User: What surface does this nanobody cover on its target, a DUF4397 domain-containing protein from Mucilaginibacter?

Target: MARLFSIGVNYYNATSYTCTIQLSGPTSHTITVAPGTTGSFGPITPGQYTVGIYTTGPGTYNYHLDGGGNSPTFINNDNGHGALYSINAQDNLTVGITN

Starting binder: QVQLQESGGGLVMTGGSLRLSCAVSGRTDSVYVLAWFRQAPGKEREFVSGMLWNYGITYSADSVKDRFTISRDKTKNTVYLQMNSLKPEDTAVYYCAAAVNTENVAMRDEDDYDYWGQGTQVTVSS

Structure prediction before any mutation:
């Protein structure tokens, strides 16, 4: 059953490379985030999302996904390939990447 | 409204260190990004280092990222810039800036910042 309220997404890219953030779920969203850029978008519909975080740069990264009371997640680095995560988003999301 | 006050500037020898402070007051709960910029005589103001206020995540210009460190003391609402291995090229007025806009903040773009301090002079001598 879809919820009757909406939530937002906070994002940041604290790396030297462009990243792409993708949300697939009750609604679908894709944004491209320049180096050293933070912001927010929304609204999104609460529910189950697959969140993708991809970068153009080489090396390893730390990915931050938080929403609906979850603790920050440390994610295994993927040498330039990105990461996919599932989350039940019931509150504002934070999606970020750092070196 | 947000108020910013820098301190800690001064004269230092090449290879030395300084720590700048920026006290943040007013509507501090509205701040999303805090950053340091600098302006040398005859040059445009340039980004040095920035921090997402709520998360403590930092981003620094490539020219300083191995020598300068931005940090925050949550209990004092103060952001710091620790400057090590100082060079004459680091001579500038250093400014603290705050962005309260959440739509899109490019930390390197001075036009994305809403509030500025008066600046503090750093002079690095030979």
């Amino acid at each position: 059953m879809a919820r009757l309220f909406s939530i937002g997404v906070n994002y940041y890219n604290a790396t030297s490379y462009t990243c792409t953030i993708q949300l697939s779920g009750p609604t679908s969203h894709t944004i491209t985030v320049a180096p050293g850029t933070t912001g927010s978008f929304g609204p999104i519909t609460p529910g189950q999302y697959t969140v993708g975080i991809y970068t153009t740069g080489p090396g390893t990264y730390n990915y931050h996904l938080d929403g609906g009371g979850n603790s920050p997640t440390f994610i295994n680095n993927d040498n330039g390939h990105g990461a996919l995560y599932s989350i039940n988003a019931q509150d504002n999301l934070t999606v970020g990447i750092t070196n | 409204q947000v108020q910013l006050q820098e301190s800690g500037g001064g004269l230092v020898m090449t290879g030395g260190s300084l720590r700048l402070s920026c006290a943040v007051s007013g509507r501090t709960d509205s701040v999303y990004v805090l950053a340091w910029f600098r302006q040398a005589p005859g040059k445009e103001r340039e980004f040095v280092s920035g921090m997402l206020w709520n998360y403590g995540i930092t981003y620094s210009a490539d020219s300083v990222k191995d020598r300068f460190t931005i940090s925050r003391d949550k209990t004092k609402n103060t952001v710091y810039l620790q400057m090590n291995s100082l060079k004459p090229e680091d001579t500038a007025v250093y400014y603290c800036a705050a962005a309260v806009n959440t739509e899109n903040v490019a930390m390197r773009d001075e036009d994305d910042y809403d509030y500025w301090g008066q600046g503090t002079q750093v002079t690095v001598s030979s």

Reply: It covers the target strand from G36 to S40, strand residues Y11, Y12, H64, T94 and T98, and the loops around A14 and P35. The structures, and every verdict on whether a change helps, hurts or preserves binding, are computed rather than measured. Numbering runs sequentially along each chain, without an antibody scheme.

User: The binder's Y59, in CDR2, rests against target A14 and G36. Suppose someone changes Y to K at position 59. Would that be an upgrade?

Reply: No, a large predicted downgrade, so the start remains the working design. The variant cannot be placed reliably on the target. A flexible, charged lysine is probably a poor substitute for a broad ring lying against such small residues.

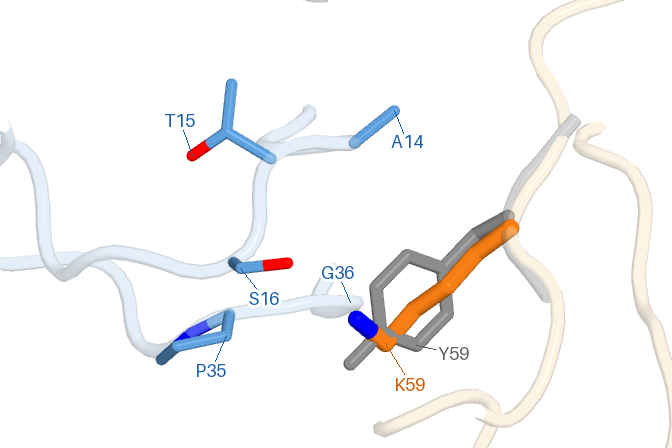
Y to K at position 59, overlaid on the earlier pose, with the old side chain gray, the new one orange and target residues including A14 and G36 blue. Dashes in these pictures mark polar contacts in a single prediction; the text goes by what most predictions agree on, which may be fewer bonds.

User: In CDR3, M107 lies against target G36 and shares a backbone hydrogen bond with it, while R108 grazes target P35. Does a variant with M to R at position 107 and R to K at position 108 hold on more tightly?

Reply: Seemingly not; its predicted grip loosens, and both changes are dropped. Its pose is uncertain. Putting a charge where methionine packs may be costly, but the two effects cannot be separated.

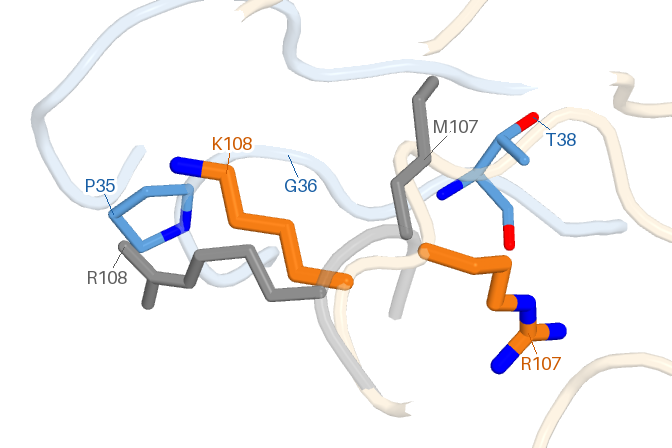
M to R at position 107 and R to K at position 108, overlaid on the earlier pose near target P35, G36 and T38.

User: V105 in CDR3 pairs its backbone with target T38. How does V to L at position 105 compare with the working design?

Reply: It is predicted to bind more weakly, so valine stays. Leucine keeps the pairing and adds packing against T38, but binder T102 loses a hydrogen bond to target S40. The larger side chain may nudge the loop out of alignment.

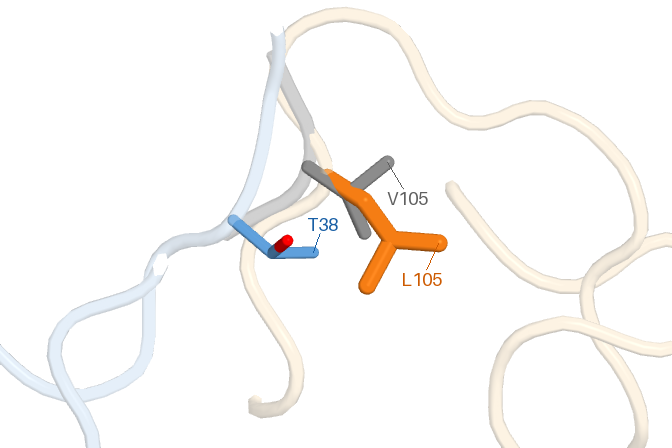
V to L at position 105, beside target T38.

User: I57 in CDR2 contacts target Y12 and T98, and A106 in CDR3 brushes target G36 and T37. Do I to V at position 57 and A to N at position 106 improve binding, or are they a liability?

Reply: They improve predicted binding, and both enter the working design. V57 keeps the same partners, while N106 only skims target P35, G36 and T37. Elsewhere, binder Y55 gains contact with target Y12, and binder R108 settles against target P35 and hydrogen-bonds to its backbone. The loops may sit better overall, though this variant alone credits neither change.

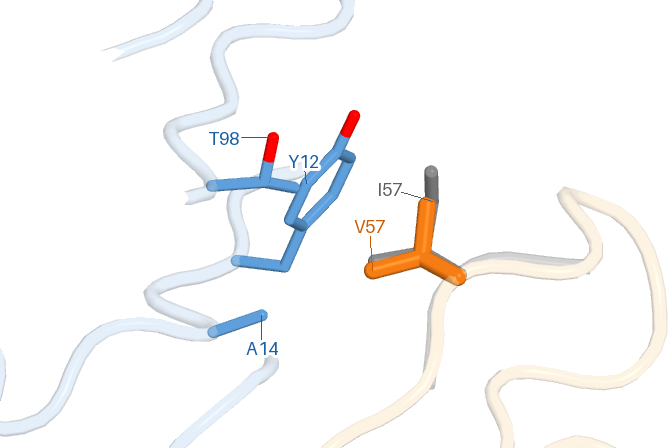
I to V at position 57, near target Y12, A14 and T98.

User: Binder Y59 now lies across target A14, P35 and G36. Does Y to T at position 59 weaken binding?

Reply: Yes, sharply in the prediction, so tyrosine stays. No dependable pose emerges, but threonine is presumably too short to span that patch.

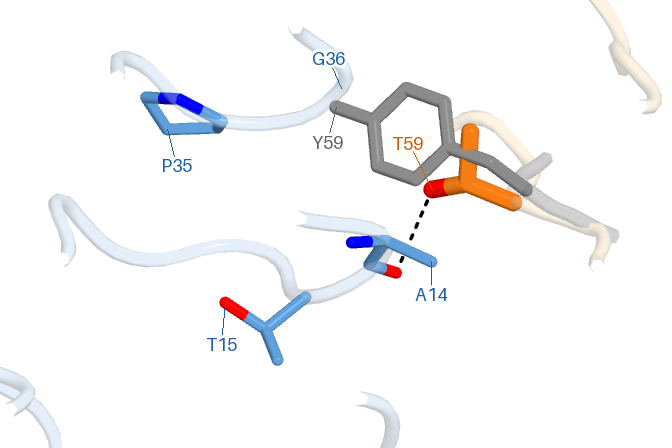
Y to T at position 59, near target A14, T15, P35 and G36.

User: In CDR2, L52 touches target Y12 and T38, and Y55 touches target Y12, H64 and T94. Could L to Y at position 52 with Y to Q at position 55 boost affinity?

Reply: No, the pair is expected to reduce it greatly and is discarded. The pose is unresolved. Tyrosine might crowd the space that leucine fills, or glutamine might give up useful packing; either or both could be responsible.

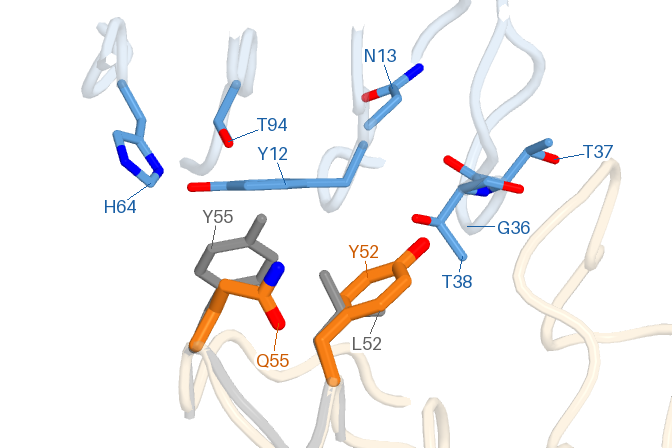
L to Y at position 52 and Y to Q at position 55, overlaid on the earlier pose near target Y12, T38, H64 and T94.

User: Suppose only that ring against target Y12, H64 and T94 changes, with Y to F at position 55. Is that an upgrade?

Reply: No, a predicted downgrade, and it is not kept. Of those partners, phenylalanine retains only T94. Since it lacks just the hydroxyl, a polar tip probably helps seat the side chain on this partly polar surface.

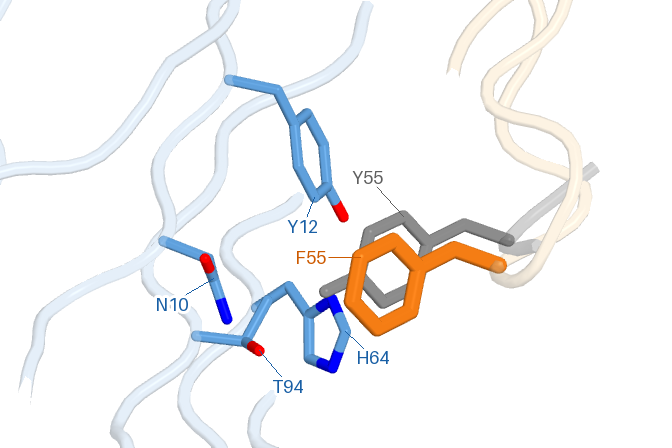
Y to F at position 55, near target Y12, H64 and T94.

User: Back at the binder tyrosine covering target A14, P35 and G36, does Y to E at position 59 give a tighter hold?

Reply: Seemingly not; the modelled grip loosens greatly, and the working design stands. There is no trustworthy pose to inspect, but glutamate likely sacrifices the ring's packing while bringing a charge that none of those residues can balance.

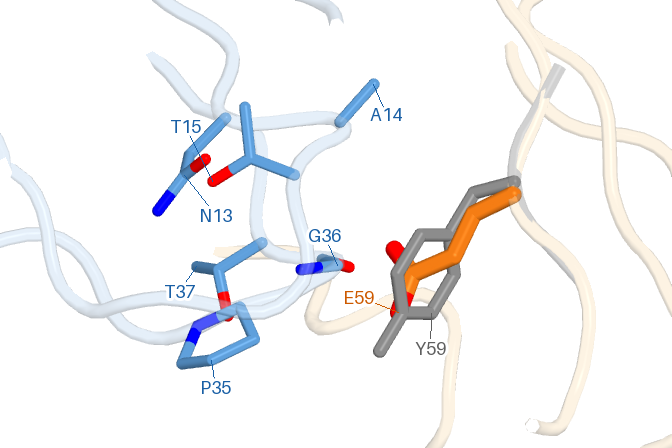
Y to E at position 59, overlaid on the earlier pose near target A14, P35 and G36.

User: N104 in CDR3 hydrogen-bonds to target Y11. Describe how the variant with N to H at position 104 binds.

Reply: It is predicted to bind more tightly than the working design, and replaces it. Histidine gives up that hydrogen bond and makes only glancing contact with target Y11, T37, T38 and G39, while binder Y55 loses its packing against target Y12. These contacts do not explain the gain.

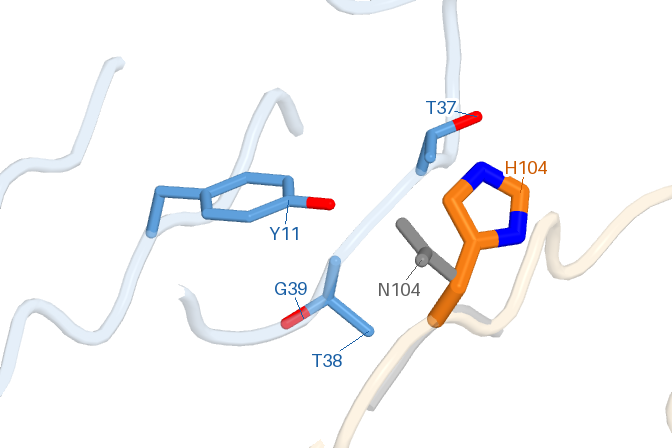
N to H at position 104, near target Y11, T37, T38 and G39.

User: Binder Y55 now leans on target T94 and hydrogen-bonds to it. Is Y to R at position 55 an improvement or a liability?

Reply: A predicted improvement, and it is carried forward. Arginine keeps both interactions with T94 and also reaches target Y12. Its long stem and polar end plausibly suit a site with an aromatic ring to lie against and a hydroxyl to bond with.

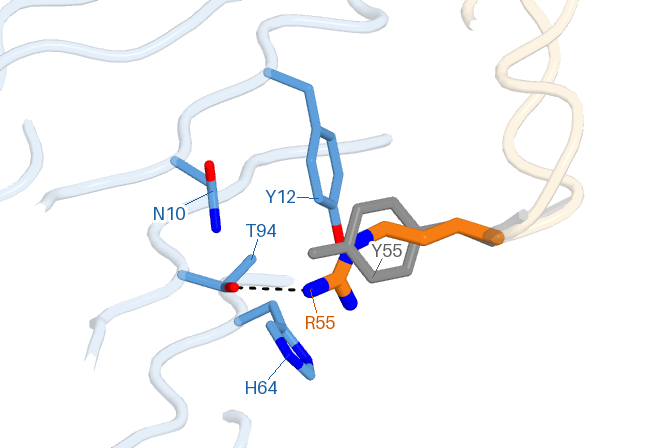
Y to R at position 55, near target Y12, H64 and T94.

User: Binder V105 still pairs with the backbone of target T38. Does V to Q at position 105 weaken binding?

Reply: Yes, by a wide computed margin, so valine remains. Glutamine keeps the pairing and presses against T38, but binder T102 loses its hydrogen bonds to target S40, and binder Y32 loses its bond to the backbone of target G39. As with leucine, extra local contact seems to cost alignment farther along the strand.

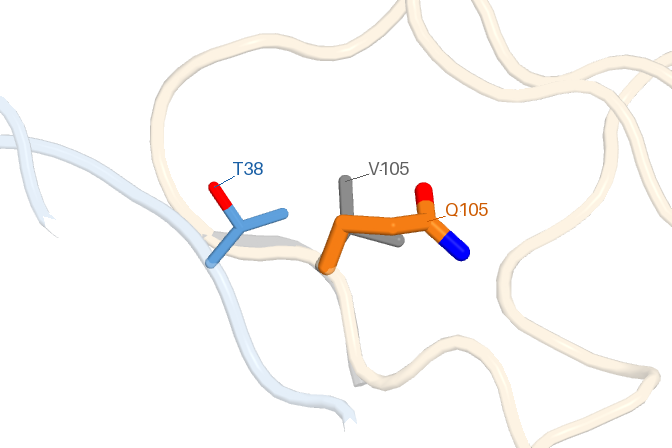
V to Q at position 105, beside target T38.

User: L34 in CDR1 has no consistent target contact, and binder V57 now rests only on target Y12. Could L to A at position 34 with V to I at position 57 boost affinity?

Reply: No, predicted binding stays about level, and neither is adopted. A34 also makes no lasting contact, while isoleucine adds target T98 without evident benefit.

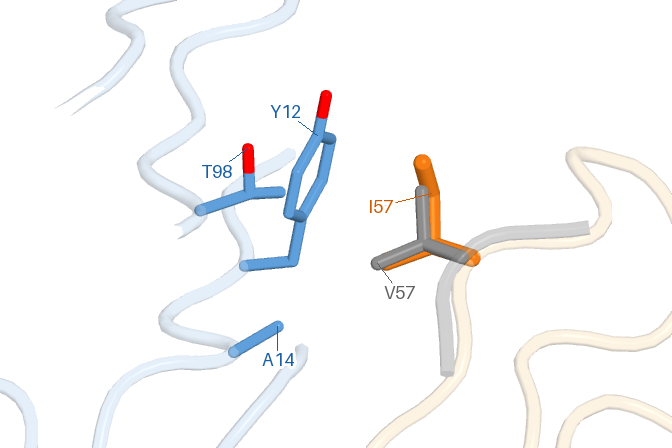
V to I at position 57 in the paired variant, near target Y12, A14 and T98.

User: Suppose that valine against target Y12 changes alone, V to I at position 57. Would that be an upgrade?

Reply: No, the prediction is more of a wash, so valine stays. Isoleucine again touches target Y12 and T98. This hints that the earlier paired gain owes more to A to N at position 106, although the design has changed since then.

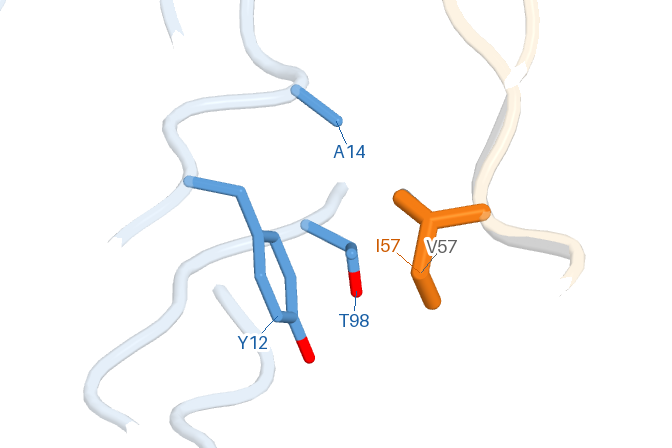
V to I at position 57 alone, near target Y12, A14 and T98.

User: Binder R55 contacts target Y12 and T94, hydrogen-bonding to the latter. Does the variant with R to K at position 55 hold on more tightly?

Reply: Seemingly not; its computed grip stays similar, and arginine is retained. Lysine keeps only the Y12 contact, suggesting that the T94 bond is dispensable when a long, positively charged side chain lies along that ring.

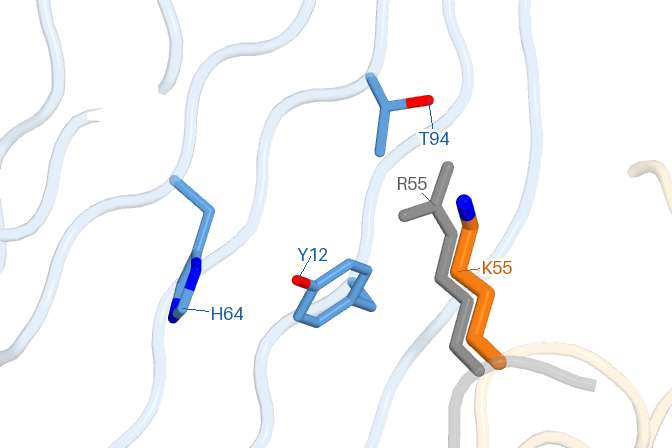
R to K at position 55, near target Y12, H64 and T94.

User: Binder Y59 currently covers target A14, T15, P35 and G36. How does Y to S at position 59 compare with the working design?

Reply: It is predicted to bind far more weakly and is set aside. Serine touches A14 and hydrogen-bonds to its backbone, but leaves the rest of the patch, and binder R108 loses its bond to target P35. The new hydrogen bond apparently cannot replace the ring's coverage.

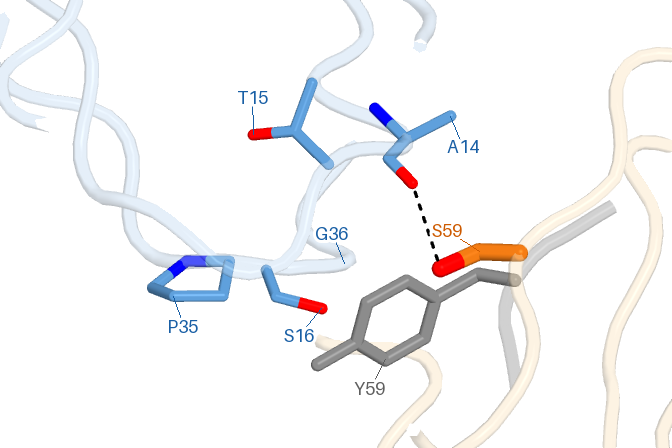
Y to S at position 59, near target A14, T15, P35 and G36.

User: At the binder valine paired with target T38, does V to A at position 105 improve binding, or is it a liability?

Reply: It is a large predicted liability and is not kept. The T38 pairing survives, but binder T102 loses its backbone pairing with target S40. Since smaller and larger replacements both disturb this region, valine's branching near the backbone, which favors an extended strand, may be what matters.

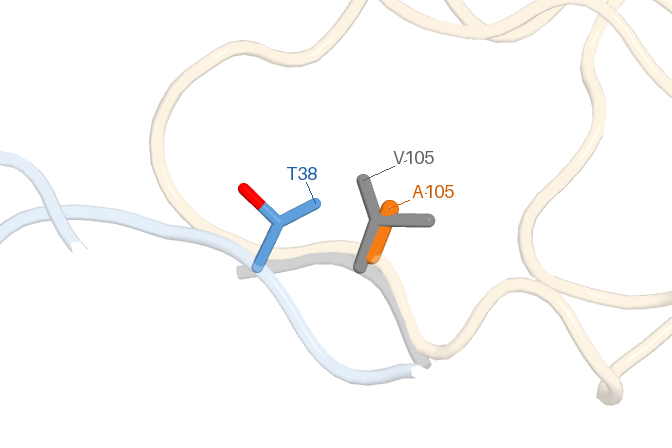
V to A at position 105, beside target T38.

User: Which design comes out best overall?

Reply: The best has Y to R at position 55, I to V at position 57, N to H at position 104 and A to N at position 106. It is predicted to bind far better than the start, with a confidently modelled interface.

Final binder: QVQLQESGGGLVMTGGSLRLSCAVSGRTDSVYVLAWFRQAPGKEREFVSGMLWNRGVTYSADSVKDRFTISRDKTKNTVYLQMNSLKPEDTAVYYCAAAVNTEHVNMRDEDDYDYWGQGTQVTVSS

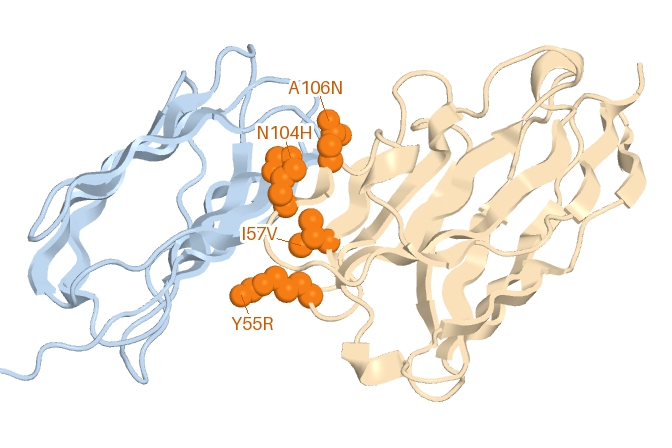
The final complex, with the target pale blue, the binder pale orange and side chains that differ from the start as orange spheres.

User: What does this target want from a binder?

Reply: The predictions favor a CDR3 that pairs backbone to backbone with the target strand: binder T102 and E103 with S40, V105 with T38, and M107 with G36. Around it, binder R108 bonds to the backbone of target P35, binder Y32 to target T38 and G39, and framework D62 to target S16. They also favor histidine at binder position 104, for unclear reasons, and possibly asparagine at 106.

In CDR2, they favor tyrosine at 59, spread over target A14, T15, P35 and G36. Around target Y12, they favor arginine or lysine at binder position 55 and valine or isoleucine at 57, alongside L52, whose only replacement comes in a pair.

They argue against small or charged residues at 59, phenylalanine at 55, and leucine, glutamine or alanine in place of V105. Tyrosine at 52 with glutamine at 55 also fares poorly, as does arginine at 107 with lysine at 108. In these predictions, an added side-chain contact does not make up for disturbing the hydrogen bonds along the strand.